Substitutions in a minibinder against human Protein timeless homolog

The binder covered a largely helical surface of human Protein timeless homolog, running from the N-terminal segment of the target chain across a short loop and the following helix to the C-terminal helix. Leucines, a phenylalanine and alanines lay among polar and charged side chains there.

Target sequence: GSHMVLSNENLNQSLHQEGFSIPLLWLQNCLIRAADDREEDGCSQAVPLVPLTEENEEAMENEQFQQLLRKLGVRPPASGQETFWRIPAKLSPTQLRRAAASL

Starting binder sequence: PSLEEIVRREAIKILKRALSPKATKKDLKEALKFIKENFSDREVRMYANALIKELDYLEEFDEEVKSKVISTIKRFVRVVLRYLESQ

Predicted starting complex, target first:
Amino acid sequence: GSHMVLSNENLNQSLHQEGFSIPLLWLQNCLIRAADDREEDGCSQAVPLVPLTEENEEAMENEQFQQLLRKLGVRPPASGQETFWRIPAKLSPTQLRRAAASL
Amino acid sequence: PSLEEIVRREAIKILKRALSPKATKKDLKEALKFIKENFSDREVRMYANALIKELDYLEEFDEEVKSKVISTIKRFVRVVLRYLESQ
């Protein structure tokens, strides 16, 4: 159609400057994506939370952020061989969407 | 005006409509879809998509969560609008 891809090189920085918590938006997206994947594929497997930025890596080490993860039912690495927190398989798409919306 | 400028002006109009006190759920969804479909940054598109999904399921949430979802959508749209106006 008539739409074009708009440049947004600095938009993430603008989100941060306007008070958005980038780690919370990232978590929200992870929960929604897990919900969609489980509903679409019918497959329910634990999904690792893989931080792709330094800010998200730092959040995963933050005690308050970790307590939020536990409240949402996200689980810490179970052993020394697991690196990442995981969204457990038992959470339904509805539960995941409600968790994301609460953020 | 250039084609790019015409498209940017259309984007600004769509996003401003979503921020109107009279904005409907449809208006909010159109703004989020525009952002999802027209911005190059993957994270911006992922945020827009997540908010579209929360909006699709809005009536399943209690009033406190509904209000938070709408408020968050408007804040997100406002940031994108300010960005477009700064171009």
């Amino acid at each position: 159609g008539s739409h074009m891809v708009l440049s947004n090189e600095n938009l993430n920085q603008s989100l941060h400057q306007e008070g958005f918590s980038i780690p919370l938006l990232w978590l929200q997206n992870c929960l929604i994506r897990a919900a969609d994947d489980r509903e679409e594929d019918g497959c329910s497997q634990a999904v690792p939370l893989v931080p792709l930025t330094e800010e998200n890596e730092e959040a995963m080490e933050n005690e308050q952020f970790q307590q939020l993860l536990r409240k949402l039912g996200v689980r810490p690495p179970a052993s020394g061989q697991e690196t990442f927190w995981r969204i457990p398989a038992k959470l339904s798409p509805t539960q995941l969407r409600r968790a994301a919306a609460s953020l | 005006p250039s084609l790019e400028e015409i498209v940017r002006r259309e984007a600004i109009k769509i996003l401003k409509r979503a921020l109107s006190p009279k904005a409907t759920k449809k208006d909010l969804k159109e703004a989020l879809k525009f952002i999802k479909e027209n911005f190059s940054d993957r994270e911006v598109r992922m945020y827009a998509n997540a908010l579209i999904k929360e909006l699709d399921y809005l009536e399943e949430f209690d009033e406190e969560v509904k209000s938070k979802v709408i408020s968050t959508i408007k804040r997100f749209v406002r940031v994108v609008l300010r960005y477009l106006e700064s171009q």

Every structure and binding outcome here was computed, and none was measured. Each step altered the incumbent, the best design so far, and was compared with it. The starting binder, the first incumbent, met the target mainly through its third and fourth helices and neighbouring loops.

Step 1. The substitutions were F39I, Y47F and F76I. Binder F39, in a loop, had rested on target L6, N8 and L11; Y47, in helix 3, on target L15 and L25; and F76, in helix 4, on target L15 and F20. The variant was a weaker predicted binder than the incumbent. It could not be placed reliably on the target. Losing two rings and a hydroxyl may have loosened the fit, but their effects were inseparable.

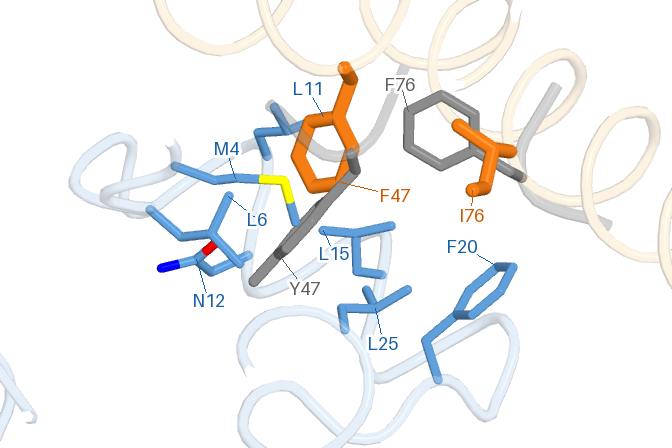
Y47F and F76I near target L11, L15, F20 and L25, with old side chains gray, new ones orange and target residues blue. Here and below, any dashes link polar atoms that lie close in one sampled model; some don't hold up in repeat predictions, and the text doesn't count them.

Step 2. Y57R replaced a helix 3 tyrosine that lay against target R97. Predicted affinity decreased, and no dependable complex emerged. Putting a positive charge beside the target's arginine probably traded useful packing for repulsion.

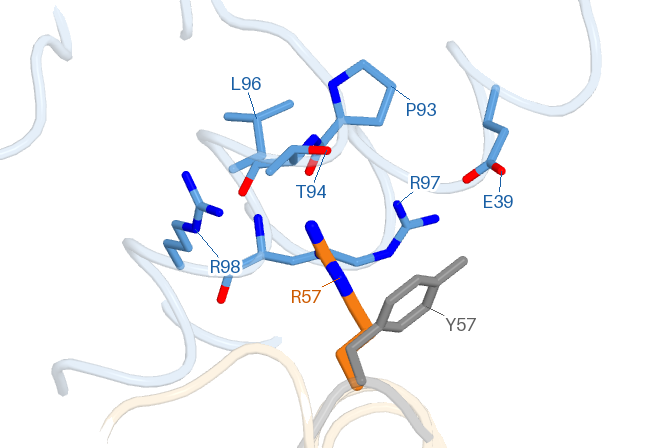
Y57R, laid onto the earlier pose, near target T94, R97 and R98.

Step 3. E4Q altered a helix 1 residue without steady target contact, while Y47E and F76K replaced the two rings on target L15. The variant showed poorer predicted binding, and its position was uncertain. Charged groups would be costly to bury against leucine, a plausible cause although neither was tested alone.

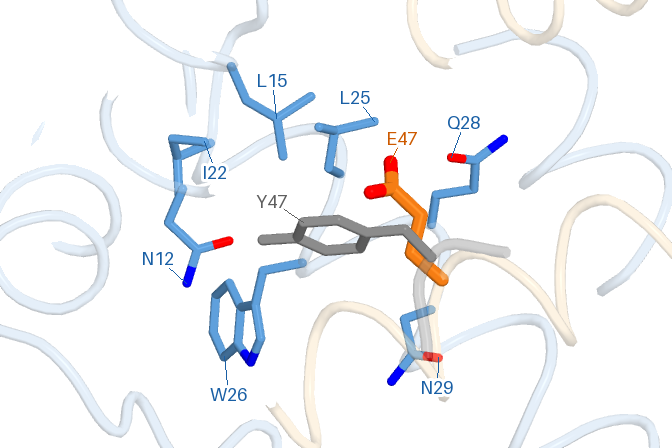
Y47E, laid onto the earlier pose, near target L15, I22 and L25.

Step 4. E43N, F61T and K68N were combined. Binder E43 had hydrogen-bonded to target N12, F61 had covered target R97, R98 and A101, and K68 had touched target S102 and L103, bonding to the latter's backbone. The modelled interface was worse than the incumbent's, with no trustworthy arrangement. All three replacements were shorter and may have failed to reach their partners.

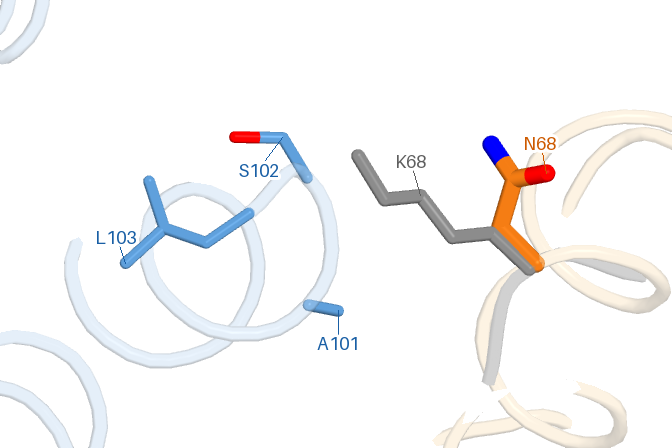
K68N, laid onto the earlier pose, near target A101, S102 and L103.

Step 5. M46E replaced a helix 3 methionine that touched target N29. The result was a predicted gain in affinity, and the variant became the incumbent. E46 lay against target L25. Elsewhere, binder Y57 gained a hydrogen bond to target D36, E60 a salt bridge to target R97, and T72 contact with target F20. The glutamate formed no salt bridge itself, so the benefit may have come from a reseating of the binder.

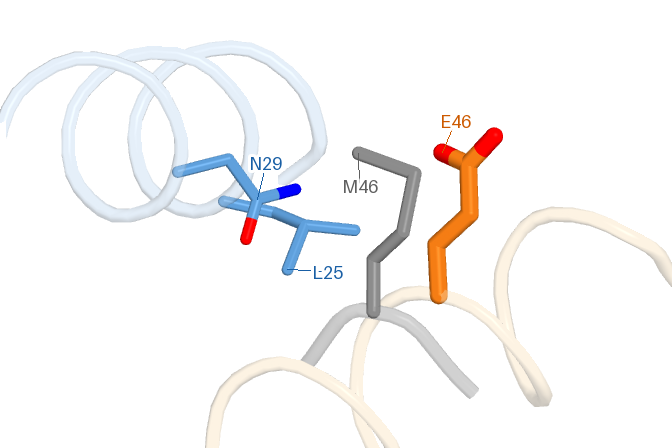
M46E beside target L25 and N29.

Step 6. R45E changed a helix 3 residue with no steady target contact, and V65A a helix 4 residue resting on target R98. The variant was predicted to be a weaker binder. E45 remained uninvolved, and A65 only grazed target A101. Binder D41 replaced S40 in bonding to target N8, and Y47 gained packing on target L15 and I22. Reduced bulk at 65 was a possible cause, as was the charge reversal at 45.

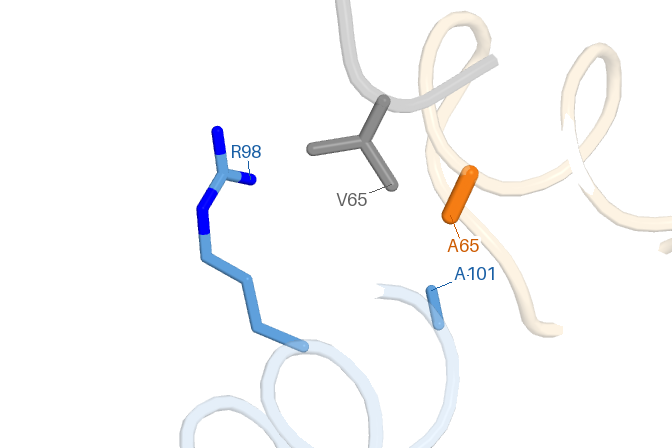
V65A beside target R98 and A101.

Step 7. F39K and Y57W replaced the binder ring on target L6, N8 and L11 and the tyrosine spanning target D36 and R97. Predicted affinity fell sharply, and the complex was unresolved. Lysine would suit the leucines poorly, and tryptophan lacks tyrosine's hydroxyl; either could have been responsible.

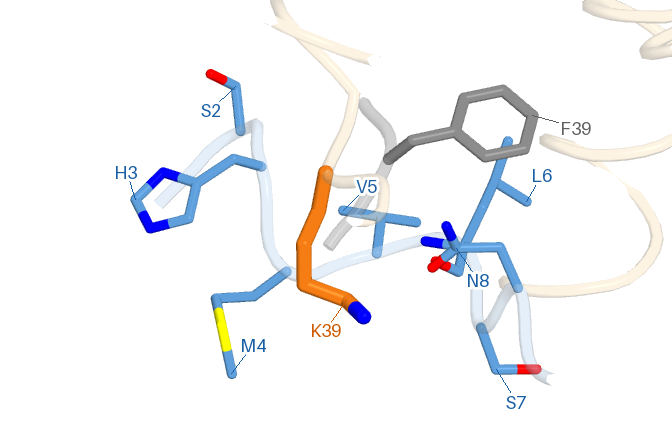
F39K, laid onto the earlier pose, near target V5, L6 and N8.

Step 8. Y47K removed the binder ring then lying on target F20 and L25. The variant showed much poorer predicted binding and had no reliable placement. This single substitution suggested that the hydrophobic patch needed a broad, uncharged partner, which a slender, charged lysine could not supply.

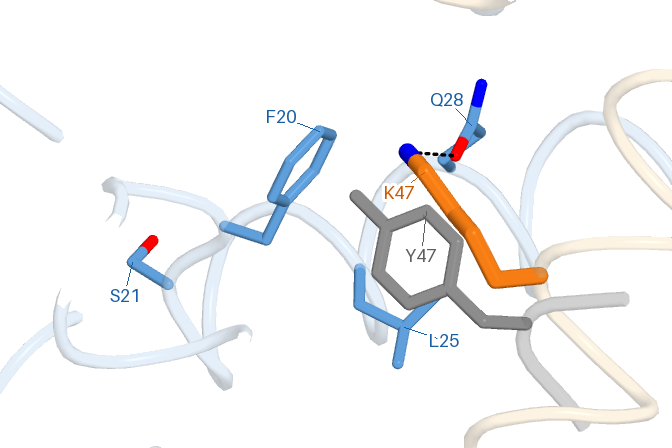
Y47K near target F20, S21, L25 and Q28.

Step 9. Y83E replaced a helix 4 tyrosine that bonded to the backbone of target S7, N8 and E9 and touched target S7, N8 and L11. The modelled interface was about equal to that of the incumbent, which was retained. E83 touched target L11 and hydrogen-bonded to target N8 and S14, while neighbouring contacts were rearranged. One polar network apparently compensated for another.

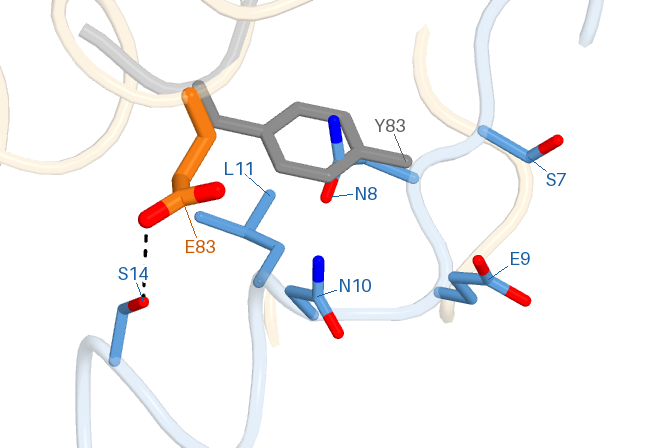
Y83E near target S7, N8, L11 and S14.

Step 10. L84V shortened a helix 4 residue that only brushed target L6. The outcome was a predicted loss in affinity. V84 made no steady target contact, and binder V7 lost its packing on target V5. Such small changes explained little, though valine's lower helix propensity may have contributed.

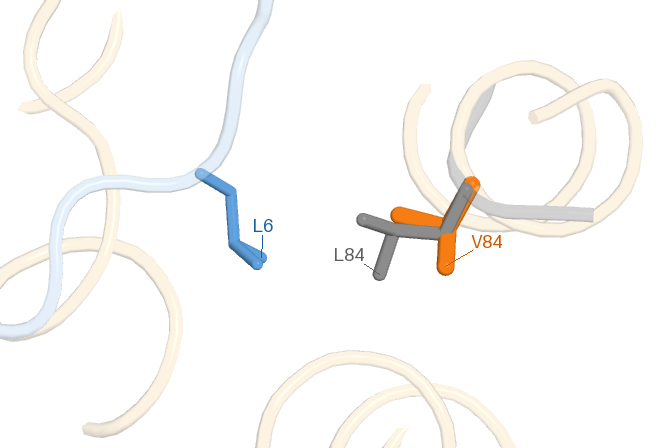
L84V near target L6.

Step 11. E4Y, S40K and V65I came together. Binder E4 had by then touched target V5 and L6 and bonded to target S7; S40, in a loop, had bonded to target N8; and V65 had rested on target R98. The variant was a stronger predicted binder and became the incumbent. Y4 lay on target V5 and L6, K40 on target V5, and I65 on target R98 and S102. Binder Y47 gained a bond to the backbone of target F20. Added nonpolar contact may have outweighed the lost hydrogen bonds, but no substitution could be credited individually.

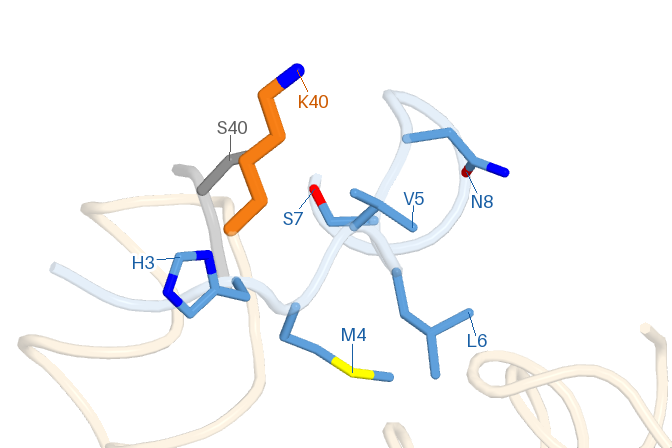
S40K near target V5, L6, S7 and N8.

Step 12. The substitutions were F39L, E43Q and V79F. Binder F39 had covered target L6 and L11, E43 had bonded to target H16 and touched target I22, and V79, in helix 4, had fitted against target S14, L15 and E18. Predicted affinity decreased greatly, leaving no credible complex. Lost packing at 39 or crowding at 79 could have accounted for this.

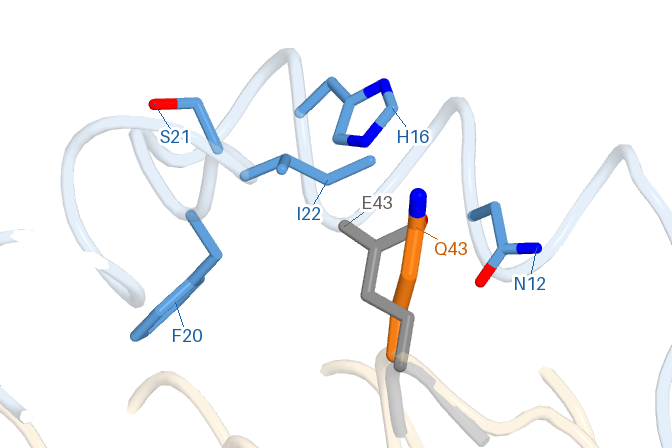
E43Q, laid onto the earlier pose, near target N12, H16 and I22.

Step 13. F76Y added a hydroxyl to the binder ring on target L15 and F20. The variant showed far poorer predicted binding. Y76 kept both contacts, but binder Y47 lost its bond to the backbone of target F20. The contacts alone hardly explained so large an effect; the hydroxyl was perhaps buried without a partner.

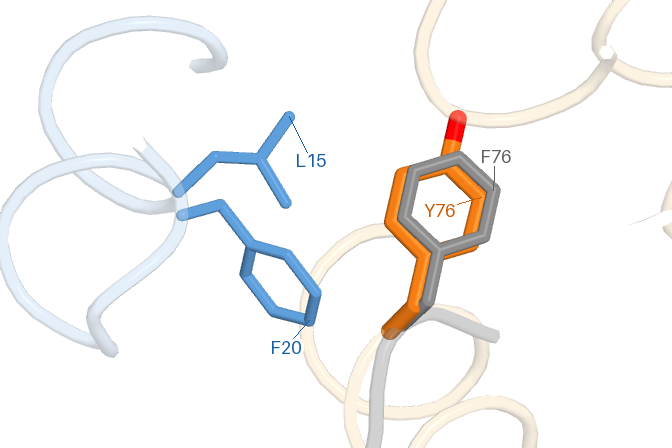
F76Y against target L15 and F20.

Step 14. K40W, Y47I and I65Q were combined. Binder K40 had touched target V5, and I65 target R98 and S102. Y47 had packed against target F20, S21 and L25, bonding to the backbone of the first two. The modelled interface was much worse, and the binder's position was indeterminate. Isoleucine offered neither the reach nor the hydroxyl of Y47, although the other substitutions may also have mattered.

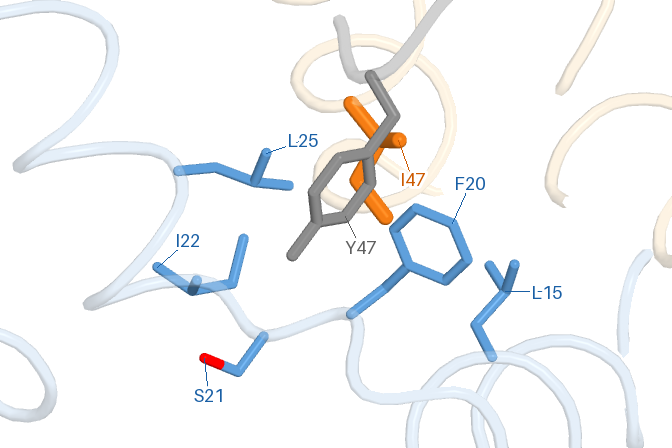
Y47I near target F20, S21 and L25.

Step 15. L51D, Y57S and E60K all lay in helix 3. Binder L51 had grazed target Q28, Y57 had bonded to target D36 and R97, and E60 had lightly touched that arginine. There was a large predicted loss in affinity, with no convincing complex. Removing the ring and adding a positive charge near target R97 probably hurt, and aspartate may have destabilized the helix.

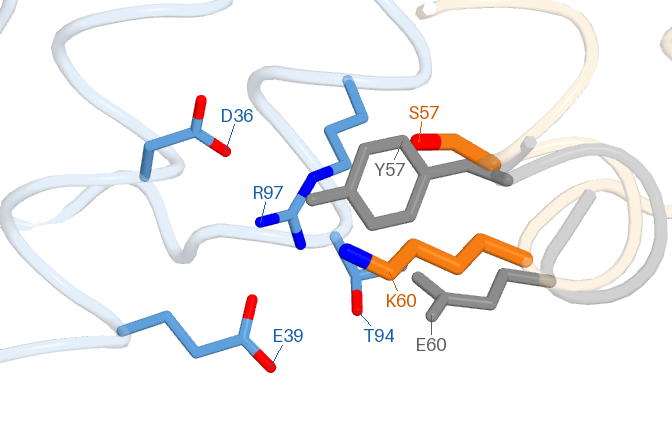
Y57S and E60K, laid onto the earlier pose, near target D36 and R97.

Step 16. Y57F, E64Q and R75K were tried. Binder Y57 had linked target D36 and R97, E64 had brushed target R98, and R75 had lain on target F20 while bonding to the backbone of target E18. The variant was a weaker predicted binder. K75 preserved the arginine's contacts, Q64 made no steady ones, and F57 only skimmed target I32 and D36. The missing hydroxyl was the likeliest cause, though it was not isolated.

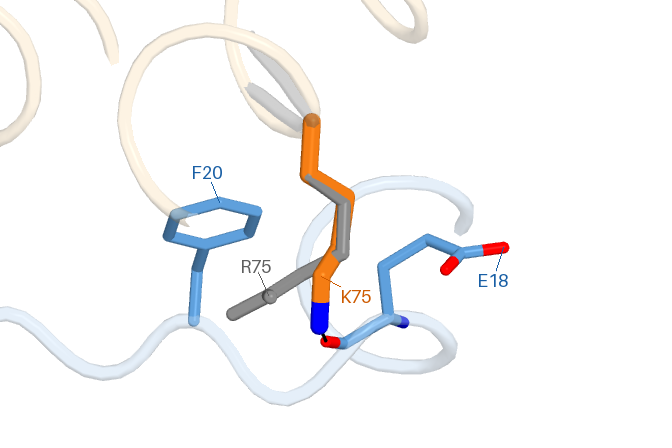
R75K beside target E18 and F20, with the old binder laid onto the new pose.

Step 17. E43I, R45L and E54K again concerned helix 3. Binder E43 had contacted target H16 and I22, R45 had no steady partner, and E54 had bonded to target Q28 and the backbone of target A101. Predicted affinity increased, making this variant the incumbent. I43 rested on target I22, and L45 stayed uninvolved. K54 kept the bond to target Q28 and reached the backbone of target A100. Lysine could suit the exposed carbonyls near the end of that target helix, but the gain belonged to all three substitutions jointly.

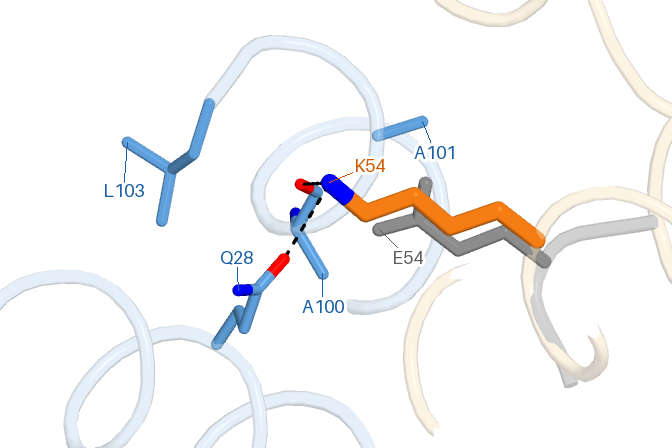
E54K near target Q28, A100 and A101.

Step 18. D41Y replaced a loop residue that touched target N8 and bonded to target N12, and A50I enlarged a helix 3 residue barely reaching target L25, Q28 and N29. The variant showed better predicted binding and became the incumbent. Y41 kept a bond to target N12 and covered target L6 and S7, while I50 packed against target Q28, N29 and I32. Both apparently filled vacant space, offsetting losses that included a salt bridge between binder K53 and target D36.

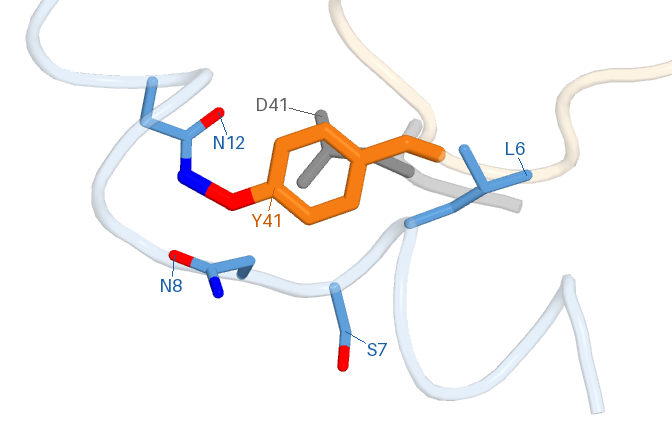
D41Y near target L6, S7, N8 and N12.

Step 19. The substitutions were Y4H, Y47F and V79R. Binder Y4 no longer had steady target contact, Y47 lay on target F20 and L25 with bonds to the backbone of target S21 and L25, and V79 touched target S14, L15 and E18. The modelled interface was worse than the incumbent's. H4 remained uninvolved, F47 packed without those hydrogen bonds, and R79 formed a salt bridge with target E18. The new ion pair perhaps failed to repay the loss of the tyrosine hydroxyl.

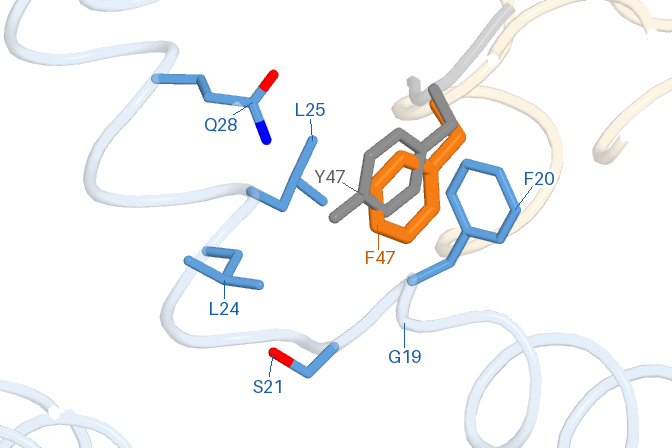
Y47F near target F20, S21 and L25.

The best design was that of step 18, carrying E4Y, S40K, D41Y, E43I, R45L, M46E, A50I, E54K and V65I. It was predicted to bind far better than the starting binder, with a confidently modelled interface.

Final binder sequence: PSLYEIVRREAIKILKRALSPKATKKDLKEALKFIKENFKYRIVLEYANILIKKLDYLEEFDEEIKSKVISTIKRFVRVVLRYLESQ

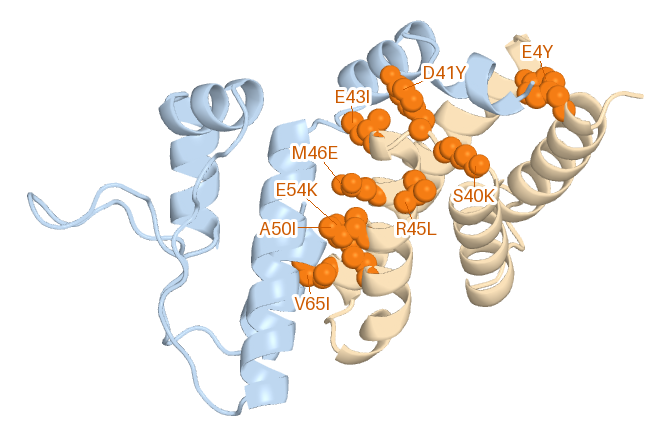
The whole final complex, with the target pale blue, the binder pale orange and side chains differing from the start as orange spheres.

The predictions favored three aromatic anchors on the binder: F76 against target L15 and F20, Y47 against target F20 and L25 with its hydroxyl free to reach the backbone, and Y57 between target D36 and R97. Every variant altering these positions fared worse, including the single substitutions F76Y, Y47K and Y57R. Binder F39 on target L6 and F61 on target R97, R98 and A101 also seemed worth keeping, although they were changed only in combinations.

Around these anchors, the predictions favored glutamate at binder position 46 and, within groups of substitutions, tyrosine at 41, isoleucine at 43, 50 and 65, and lysine at 54. Acidic binder residues E60 and D62 paired with target R97 and R98, while position 83 accepted either tyrosine or glutamate. The models argued against burying charge or an extra hydroxyl on the central hydrophobic patch, against placing positive side chains beside target R97, and against shrinking the rings that covered this surface.